Antibody Fv variants against Dictyostelium PSF1

A helical glutamine, reached by both antibody chains, sits at the center of this site on the probable GINS complex protein PSF1 of Dictyostelium discoideum.

Target sequence: MFTKTAIELIKELRGTDSIPHYNDTSIKATIDEMIALYEDLIKTITEHKEQKKEPFYLQHAITFHNSINRDKRCILAYLNERLNRIKEYRWSSGQSLLPDQLKERLSQNEIQFFSEYDKILTEYNSKVGLDLTIDPQPPKELYIEVRVIKELGEVVLNSGCTVNLNLNTTHFLKRSDITNLVKNGSLEHII

Starting Fv: VH: QVQLVQSGAEVKKPGASVKVSCKAFGYTFTGYYLHWVRQAPGQGLEWVGWIYPKSGGTKYAQKFQGRVTMTRDTSISTAYMELSRLRSDDTAVYYCARLGDSYESSGFYFDYWGQGTMVTVSS VL: DIQMTQSPSSVSASVGDRVTIACRASQSISNYLNWYQQRPGKAPQLLIYAASSLQSGVPSRFSGSGSGTDFTLTINSLQPEDFATYYCQQYYSTPYTFGGGTKLEIK

In silico complex, binder last:
Amino acid sequence: MFTKTAIELIKELRGTDSIPHYNDTSIKATIDEMIALYEDLIKTITEHKEQKKEPFYLQHAITFHNSINRDKRCILAYLNERLNRIKEYRWSSGQSLLPDQLKERLSQNEIQFFSEYDKILTEYNSKVGLDLTIDPQPPKELYIEVRVIKELGEVVLNSGCTVNLNLNTTHFLKRSDITNLVKNGSLEHII
Amino acid sequence: QVQLVQSGAEVKKPGASVKVSCKAFGYTFTGYYLHWVRQAPGQGLEWVGWIYPKSGGTKYAQKFQGRVTMTRDTSISTAYMELSRLRSDDTAVYYCARLGDSYESSGFYFDYWGQGTMVTVSS
Amino acid sequence: DIQMTQSPSSVSASVGDRVTIACRASQSISNYLNWYQQRPGKAPQLLIYAASSLQSGVPSRFSGSGSGTDFTLTINSLQPEDFATYYCQQYYSTPYTFGGGTKLEIK
């Protein structure tokens, strides 16, 4: 079954209020799956172009394509949610230093991201003459799992990201980006 | 409800090894770091190390490096701490403790503790 | 290693008294400090995290303050259940270290 490892990445985040250890193994496994699916997709298209077996080859190609896209979106959602939790940590702690327990959980790129985020925030606070993290309650960003109830196709979210909201597909999306779509019945929150 | 249940008291001679177990209930075992902390009779608390049950990764205080091994069996939600080449100053109550945290609270703390396992090393 | 020095080592006090316990780190640990309460024969229980944040379910008579190297735990209006040993603990850097403890005894 395709995309199972990618879905487990999202479940890992959903199951905790913490920043879990960076799951490098599952990310690599998901990328390897995407590469294998891409190779199968290209093979299917190339071999079938000459023969015109439209019903079966189209079903295989669509399956590979949708699976690749689902894997990609799961990885991007996983990484983006982790970055949002790192930003929230900086706000809630008010501290420029990471404790060892958190450092152990982050990738090198995530540690670098924290450093750059801290630099920007500290520089801004210095020029304004305030510490914006004195009240350490930045806006909360929550991701929810949704199922597409009405075909929406390609949608540009408030964050600037583009997602394909095809009928009966599931997605892990920021609540603030999709609140209106859930309220109007286009998306269903999966509990 | 979250609970950590440890194995029973042990009496050992110097030079022996002891293996203490810690069985987790009421939460996703692989989702939290599990720490070991010891307390000699009449004395304070001393951190031994941690294990992350999902990966099996560990970190030990330098004092115990080379003598302690932390393992787990995720199928039964159980962590183990084995301490070898026991000395009389290893006599202590050994606790397992779950590391609680939330990115919203920014805290890292031991929110649930086992009942403790007394290990007595005497000649 | 970061050494945590706790004072006093013991305190005698009466129900209703105010007690202050000090904890000093050998280097700056920002606000990465916890306070635990341990009753005889029991495992420690968290009171305060991040130097001053009160854990859920902990009575408001407990408060913590400080940052950097100097921290305090204050207990206002002592109750009979508060007679226990108190430990500070830094979580900035491994090995995580505890203060030597402060035993709070009834007068």

The structures here are modeled, so every binding effect is a prediction, not a measurement. Numbering runs sequentially along each chain. Antibody residues are marked heavy or light, and unmarked residues, such as that glutamine, Gln101, are the target's. Each variant is compared with the parent sequence, the best design up to that point.

What heavy Tyr52 to Gln does, basically, is leave predicted binding as it was. The CDR-H2 ring rests against His21, whereas glutamine finds no steady partner. Heavy Lys59 loses its salt bridge to Glu104, but new hydrogen bonds elsewhere may compensate. The tyrosine stays.

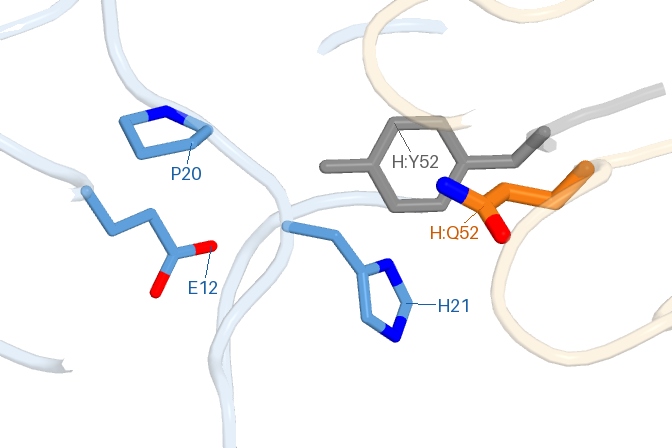
Heavy Tyr52 to Gln, with the old side chain gray, the new one orange, and target Glu12, Pro20 and His21 blue. Dashes in these pictures mark polar contacts in a single prediction; the discussion ignores those that don't recur across predictions.

The form with heavy Leu34 to Met, heavy Glu104 to Arg and heavy Ser105 to Asn is predicted to perform better than the parent sequence. In CDR-H3, the glutamate only grazes Ser92, while arginine forms salt bridges with Asp17 and Glu88. Methionine makes no steady contact and asparagine hardly any, so matching these acidic residues is the likeliest cause, though it is not isolated. All three changes carry forward.

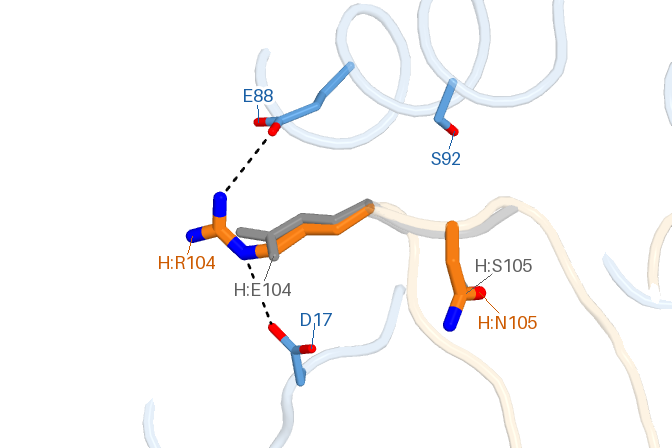
Heavy Glu104 to Arg and heavy Ser105 to Asn near Asp17, Glu88 and Ser92, with the old binder overlaid on the new pose.

Relative to the parent sequence, heavy Lys54 to Asn, heavy Gly57 to Tyr and heavy Asn105 to Ser make an equivalent binder in the model. The new CDR-H2 ring reaches His21, but the pose shifts and heavy Trp50 leaves Glu104, perhaps cancelling the gain. The other two positions remain marginal, and nothing is kept.

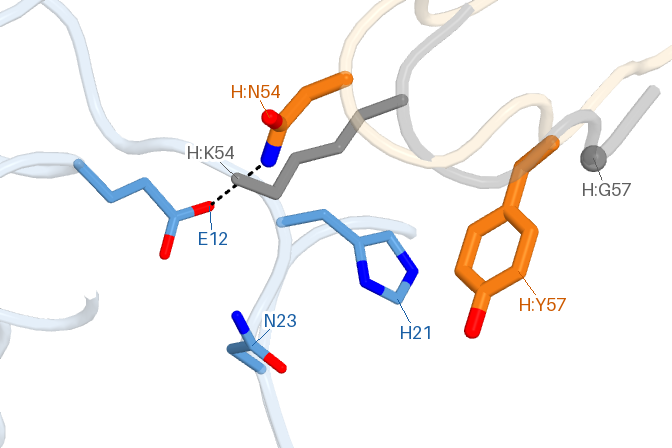
Heavy Lys54 to Asn and heavy Gly57 to Tyr near Glu12, His21 and Asn23.

What heavy Tyr52 to His, heavy Lys54 to Asn and heavy Asn105 to Ser do is sharply reduce predicted binding. Histidine meets His21 as tyrosine does, but the pose moves and the heavy Ser106 backbone loses its hydrogen bond to Tyr89. The previous variant tolerates that loss and shares the latter two changes, so suspicion falls on histidine, though the contacts do not explain the drop. The set is discarded.

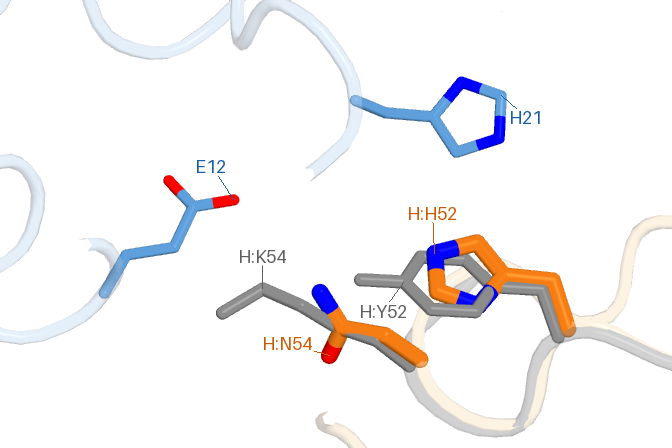
Heavy Tyr52 to His and heavy Lys54 to Asn, overlaid near Glu12 and His21.

The form with heavy Lys54 to Asn, heavy Leu99 to Glu and heavy Asn105 to Ser performs far worse in the model and is dropped. Leucine in CDR-H3 lies against Gln101. Glutamate instead pairs with Arg105, which loses its salt bridge to heavy Asp101, and heavy Tyr33 comes off Gln101. The added acid plausibly competes for an already paired charge while giving up packing.

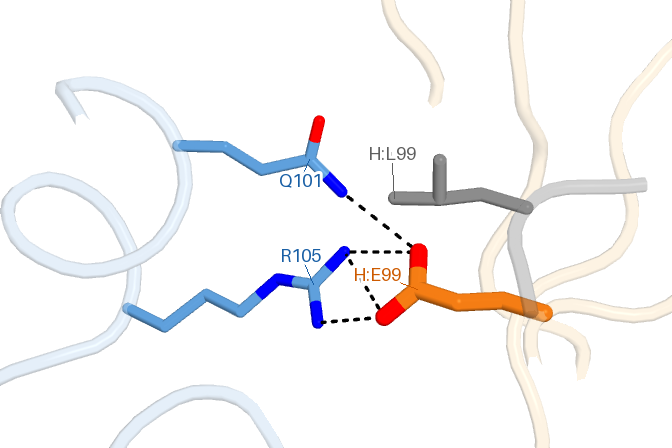
Heavy Leu99 to Glu beside Gln101 and Arg105.

Heavy Lys54 to His with heavy Asn105 to Ser makes a predicted equal of the parent sequence. Lysine skims Glu12 and Asn23, histidine only Asn23, and heavy position 105 stays at the edge of Ser92. Such glancing contacts seem to count for little, and neither change is adopted.

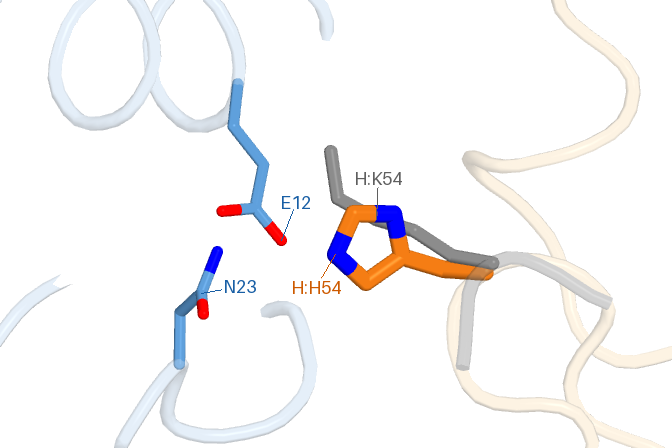
Heavy Lys54 to His near Glu12 and Asn23.

What heavy Lys54 to Asn, heavy Asn105 to Ser and light Ser30 to Thr do is slightly boost predicted binding. In CDR-L1, threonine still sits against Gln95 but lacks serine's hydrogen bond, while heavy Asn54 has no steady contact and heavy Ser105 only brushes Ser92. The contacts offer no clear reason for the gain. This becomes the parent sequence.

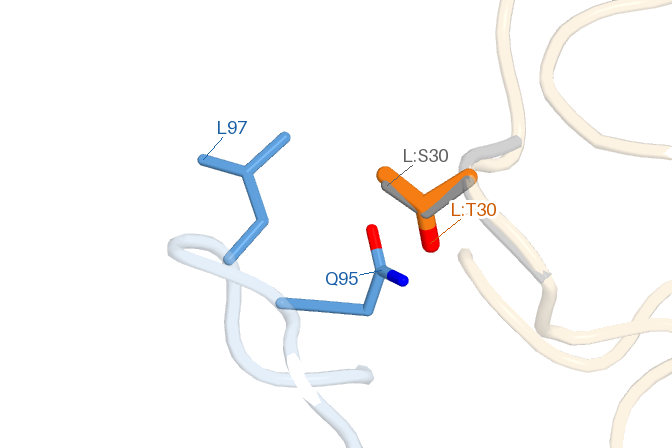
Light Ser30 to Thr, overlaid near Gln95 and Leu97.

Against the target, the form with heavy Gly107 to Ala and light Thr30 to Ser is expected to perform worse than the parent sequence. Heavy position 107 has no steady target contact either way, yet the pose shifts and heavy Arg104 loses its salt bridge to Glu88. Serine still lies against Gln95. Glycine may permit a CDR-H3 shape that alanine hinders, but the changes are not separated, and both are dropped.

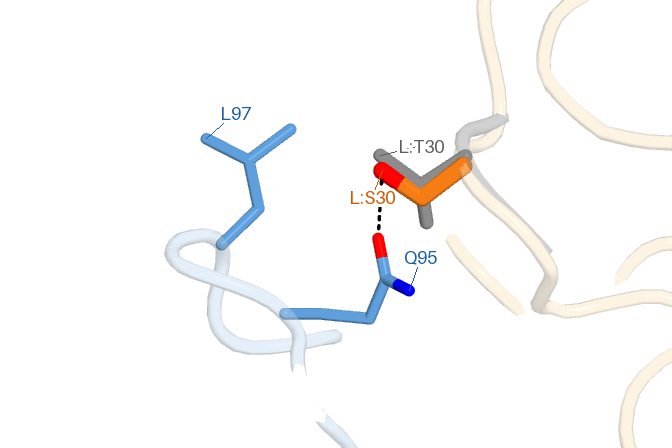
Light Thr30 to Ser, overlaid near Gln95 and Leu97.

Relative to the parent sequence, light Thr30 to Ser and light Tyr91 to His make a poorer predicted binder. Serine regains the hydrogen bond to Gln95, and either ring in CDR-L3 only grazes Pro99. These local contacts do not explain the decline, although the bridge from heavy Arg104 to Glu88 again disappears. Neither change is kept.

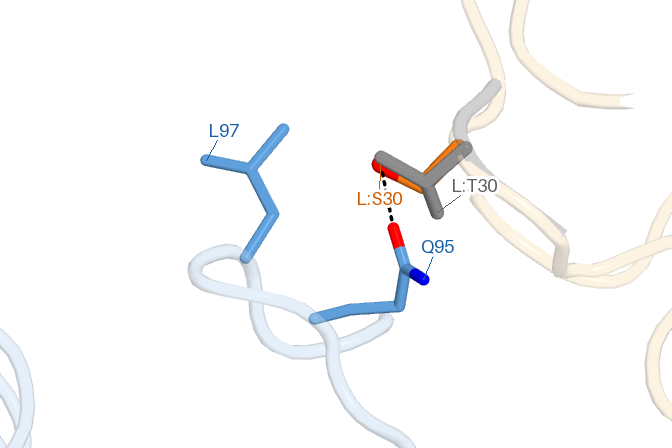
Light Thr30 to Ser beside Gln95 and Leu97.

What heavy Ser106 to Ala, light Thr94 to Tyr and light Tyr96 to Trp do is raise predicted binding a little. Alanine keeps serine's fit against Tyr89, Ser92 and Ser93. Light Tyr94 gives up a side-chain hydrogen bond to Asp100 but retains the backbone one, covers Asp100 and Glu104, and hydrogen-bonds to Gln101. Tryptophan settles against Gln101, which the old tyrosine scarcely reaches. The larger CDR-L3 rings probably fill space better, and all three changes carry forward.

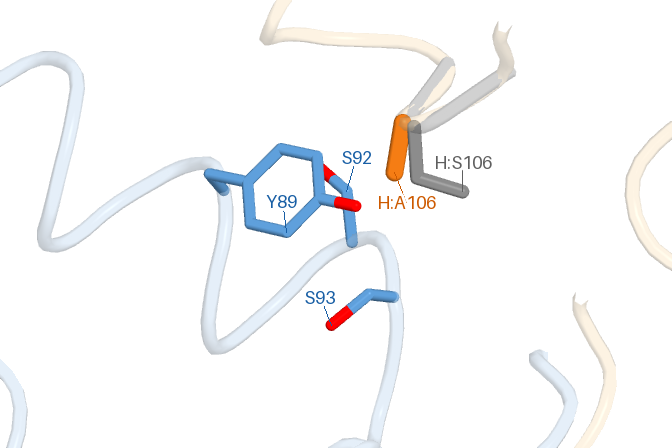
Heavy Ser106 to Ala beside Tyr89, Ser92 and Ser93.

The form with heavy Leu99 to Gln and light Ser28 to Asp performs on a par with the parent sequence in the model. Glutamine replaces packing against Gln101 with a hydrogen bond and, unlike the earlier glutamate, leaves the Arg105 salt bridge intact, presumably because it is neutral. The CDR-L1 aspartate has no steady partner. The parent sequence stands.

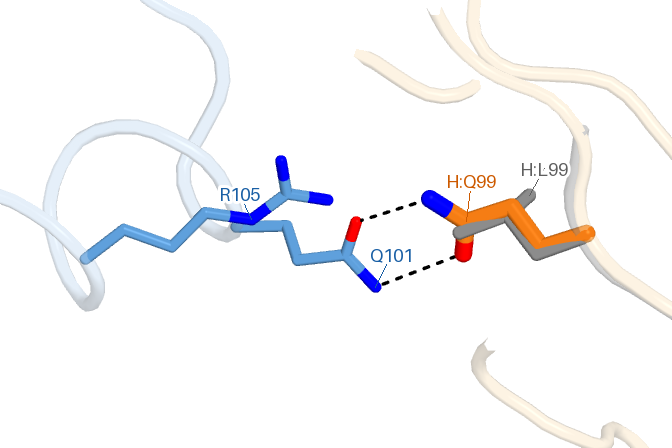
Heavy Leu99 to Gln, overlaid near Gln101 and Arg105.

Light Ser28 to Asp with light Thr30 to Gly makes an equivalent predicted binder. Glycine surrenders threonine's packing against Gln95, but the neighboring light Asn31 backbone gains a hydrogen bond to that residue, possibly an even trade. Aspartate just reaches Leu97. The pair is not adopted.

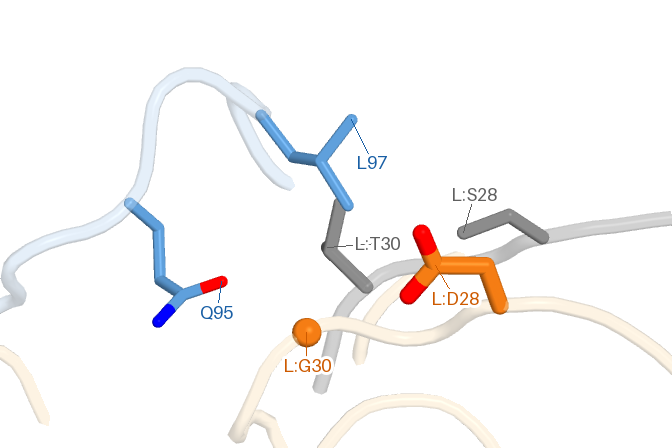
Light Ser28 to Asp and light Thr30 to Gly near Gln95 and Leu97.

What heavy Leu99 to Gln, light Ser28 to Asp and light Thr30 to Gly do together is slightly boost predicted binding. The hydrogen bonds to Gln101 and Gln95 now coexist, and light Tyr92 gains contact with Leu98, although heavy Phe108 loses Tyr89 and Gln101. Small effects may be adding up, since neither subset helps alone. All three enter the parent sequence.

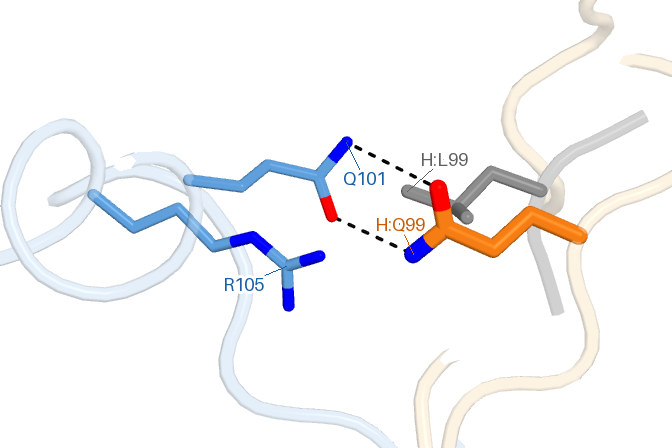
Heavy Leu99 to Gln beside Gln101 and Arg105.

The form with heavy Arg104 to Tyr, heavy Ala106 to Ser and heavy Phe108 to Gln is predicted to perform far worse. In the parent sequence, arginine pairs with Asp17, alanine fits against Tyr89, Ser92 and Ser93, and phenylalanine covers Pro99 and Leu102. The variant cannot be placed reliably, so its contacts are unknown. Losing both a charge and a hydrophobic anchor from CDR-H3 is a plausible cause, and the set is discarded.

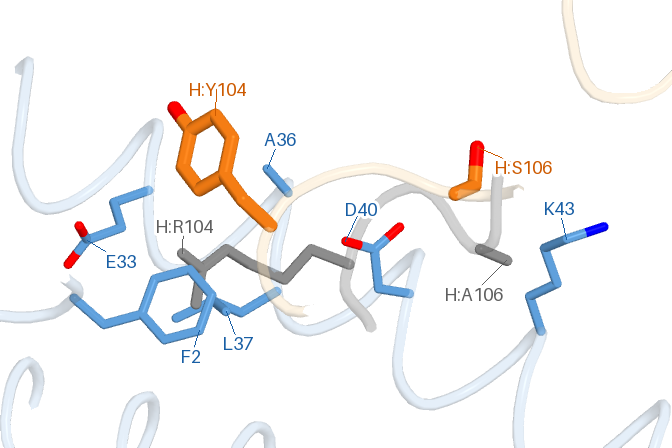
Heavy Arg104 to Tyr and heavy Ala106 to Ser, overlaid in an uncertain pose near Phe2, Glu33, Leu37 and Asp40.

Relative to the parent sequence, heavy Gly100 to Val and heavy Ser105 to Asn make a slightly better predicted binder. Valine, like glycine, has no steady target contact, and asparagine merely brushes Ser92. Nearby, heavy Asp101 gains a hydrogen bond to Ser18 and heavy Phe108 trades Leu102 for Gln101, suggesting an indirect effect on loop shape. Both changes carry forward.

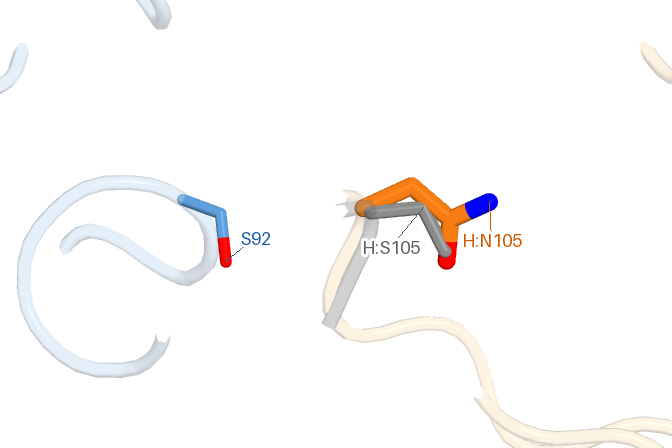
Heavy Ser105 to Asn beside Ser92.

What light Asp28 to Ser does, basically, is leave modeled binding unchanged. Only a faint touch on Leu97 is lost, while heavy Arg104 regains Glu88. The acid appears to contribute little here, but it stays in the parent sequence.

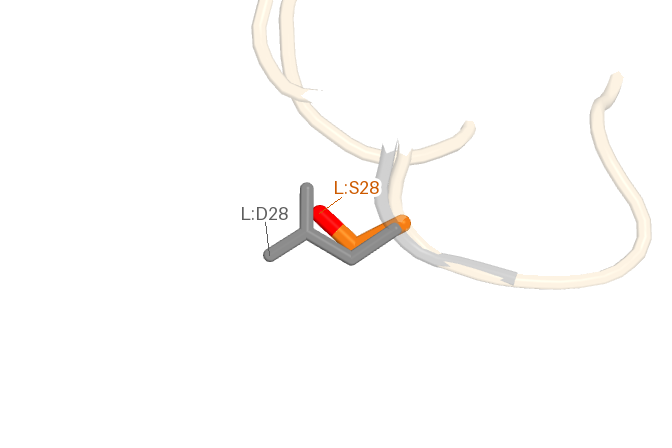
Light Asp28 to Ser, overlaid, with no target residue close enough to draw.

The form with heavy Ala106 to Ser, light Asp28 to Ser and light Trp96 to Tyr is computed to perform on a par with the parent sequence. Heavy Ser106 adds packing and a backbone hydrogen bond at Ser92, perhaps offsetting the smaller ring's looser contact with Gln101. Light Ser28 has no steady partner. None is retained.

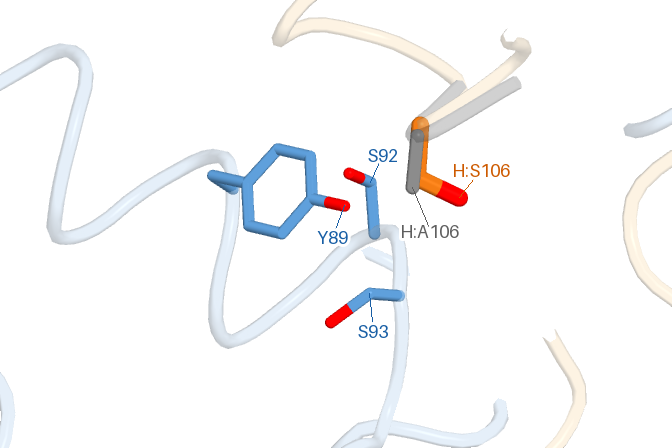
Heavy Ala106 to Ser, overlaid near Tyr89, Ser92 and Ser93.

Relative to the parent sequence, heavy Ala106 to Arg makes a poorer predicted binder. Arginine hydrogen-bonds to the Ser92 backbone and still meets Ser93, but loses alanine's contact with Tyr89. Since alanine and serine both fit here, the long charged side chain is probably too bulky. Alanine stays.

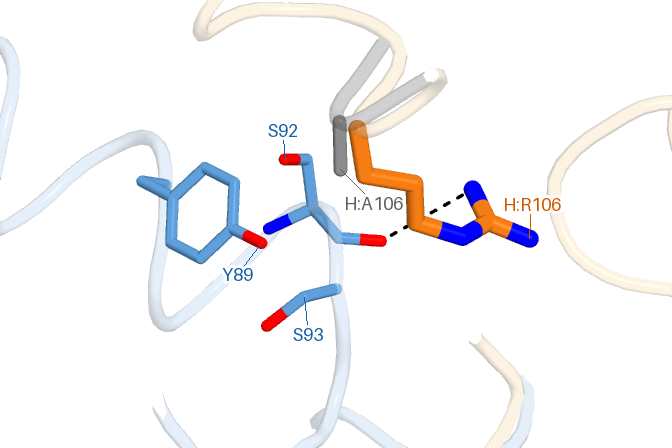
Heavy Ala106 to Arg, overlaid near Tyr89, Ser92 and Ser93.

The best design overall is the variant that introduces heavy Val100 with heavy Asn105. It also carries heavy Met34, Asn54, Gln99, Arg104 and Ala106, and light Asp28, Gly30, Tyr94 and Trp96. Its interface is confidently modeled, and it is predicted to bind far better than the start.

Final Fv: VH: QVQLVQSGAEVKKPGASVKVSCKAFGYTFTGYYMHWVRQAPGQGLEWVGWIYPNSGGTKYAQKFQGRVTMTRDTSISTAYMELSRLRSDDTAVYYCARQVDSYRNAGFYFDYWGQGTMVTVSS VL: DIQMTQSPSSVSASVGDRVTIACRASQDIGNYLNWYQQRPGKAPQLLIYAASSLQSGVPSRFSGSGSGTDFTLTINSLQPEDFATYYCQQYYSYPWTFGGGTKLEIK

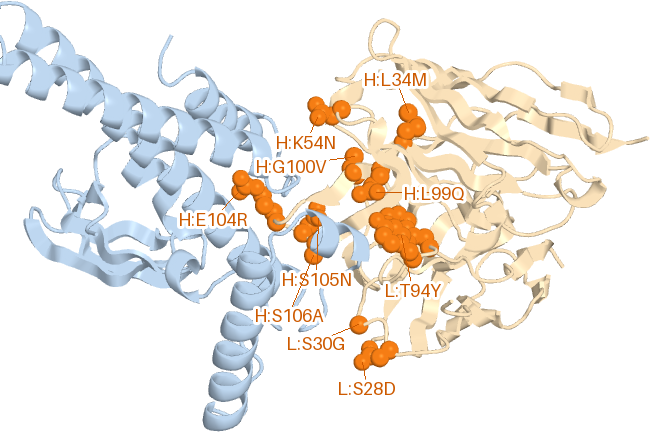
The final complex, with the target pale blue, the binder pale orange, and side chains that differ from the start as orange spheres.

The predictions favor aromatic side chains around Gln101, supplied by heavy Tyr33, heavy Phe108, light Tyr94 and light Trp96, with a neutral leucine or glutamine at heavy position 99. Light Tyr32 and light Tyr92 cover the loop around Leu97 and Pro99, light Asn31 and light Ser93 hydrogen-bond to Gln95 and Asp100 respectively, and heavy Tyr103 spans Asp17 to Ile19, Arg85 and Glu88.

They also favor complementary charges: heavy Asp101 against Arg105, heavy Lys59 against Glu104, and probably arginine at heavy position 104, although its salt bridges vary between models and are not steady in the final one. Heavy position 106 suits a small alanine or serine. The predictions argue against arginine there and, less certainly because the changes come in groups, against glutamate at heavy 99, histidine at heavy 52 or light 91, alanine at heavy 107, and replacing heavy Arg104 and heavy Phe108 together.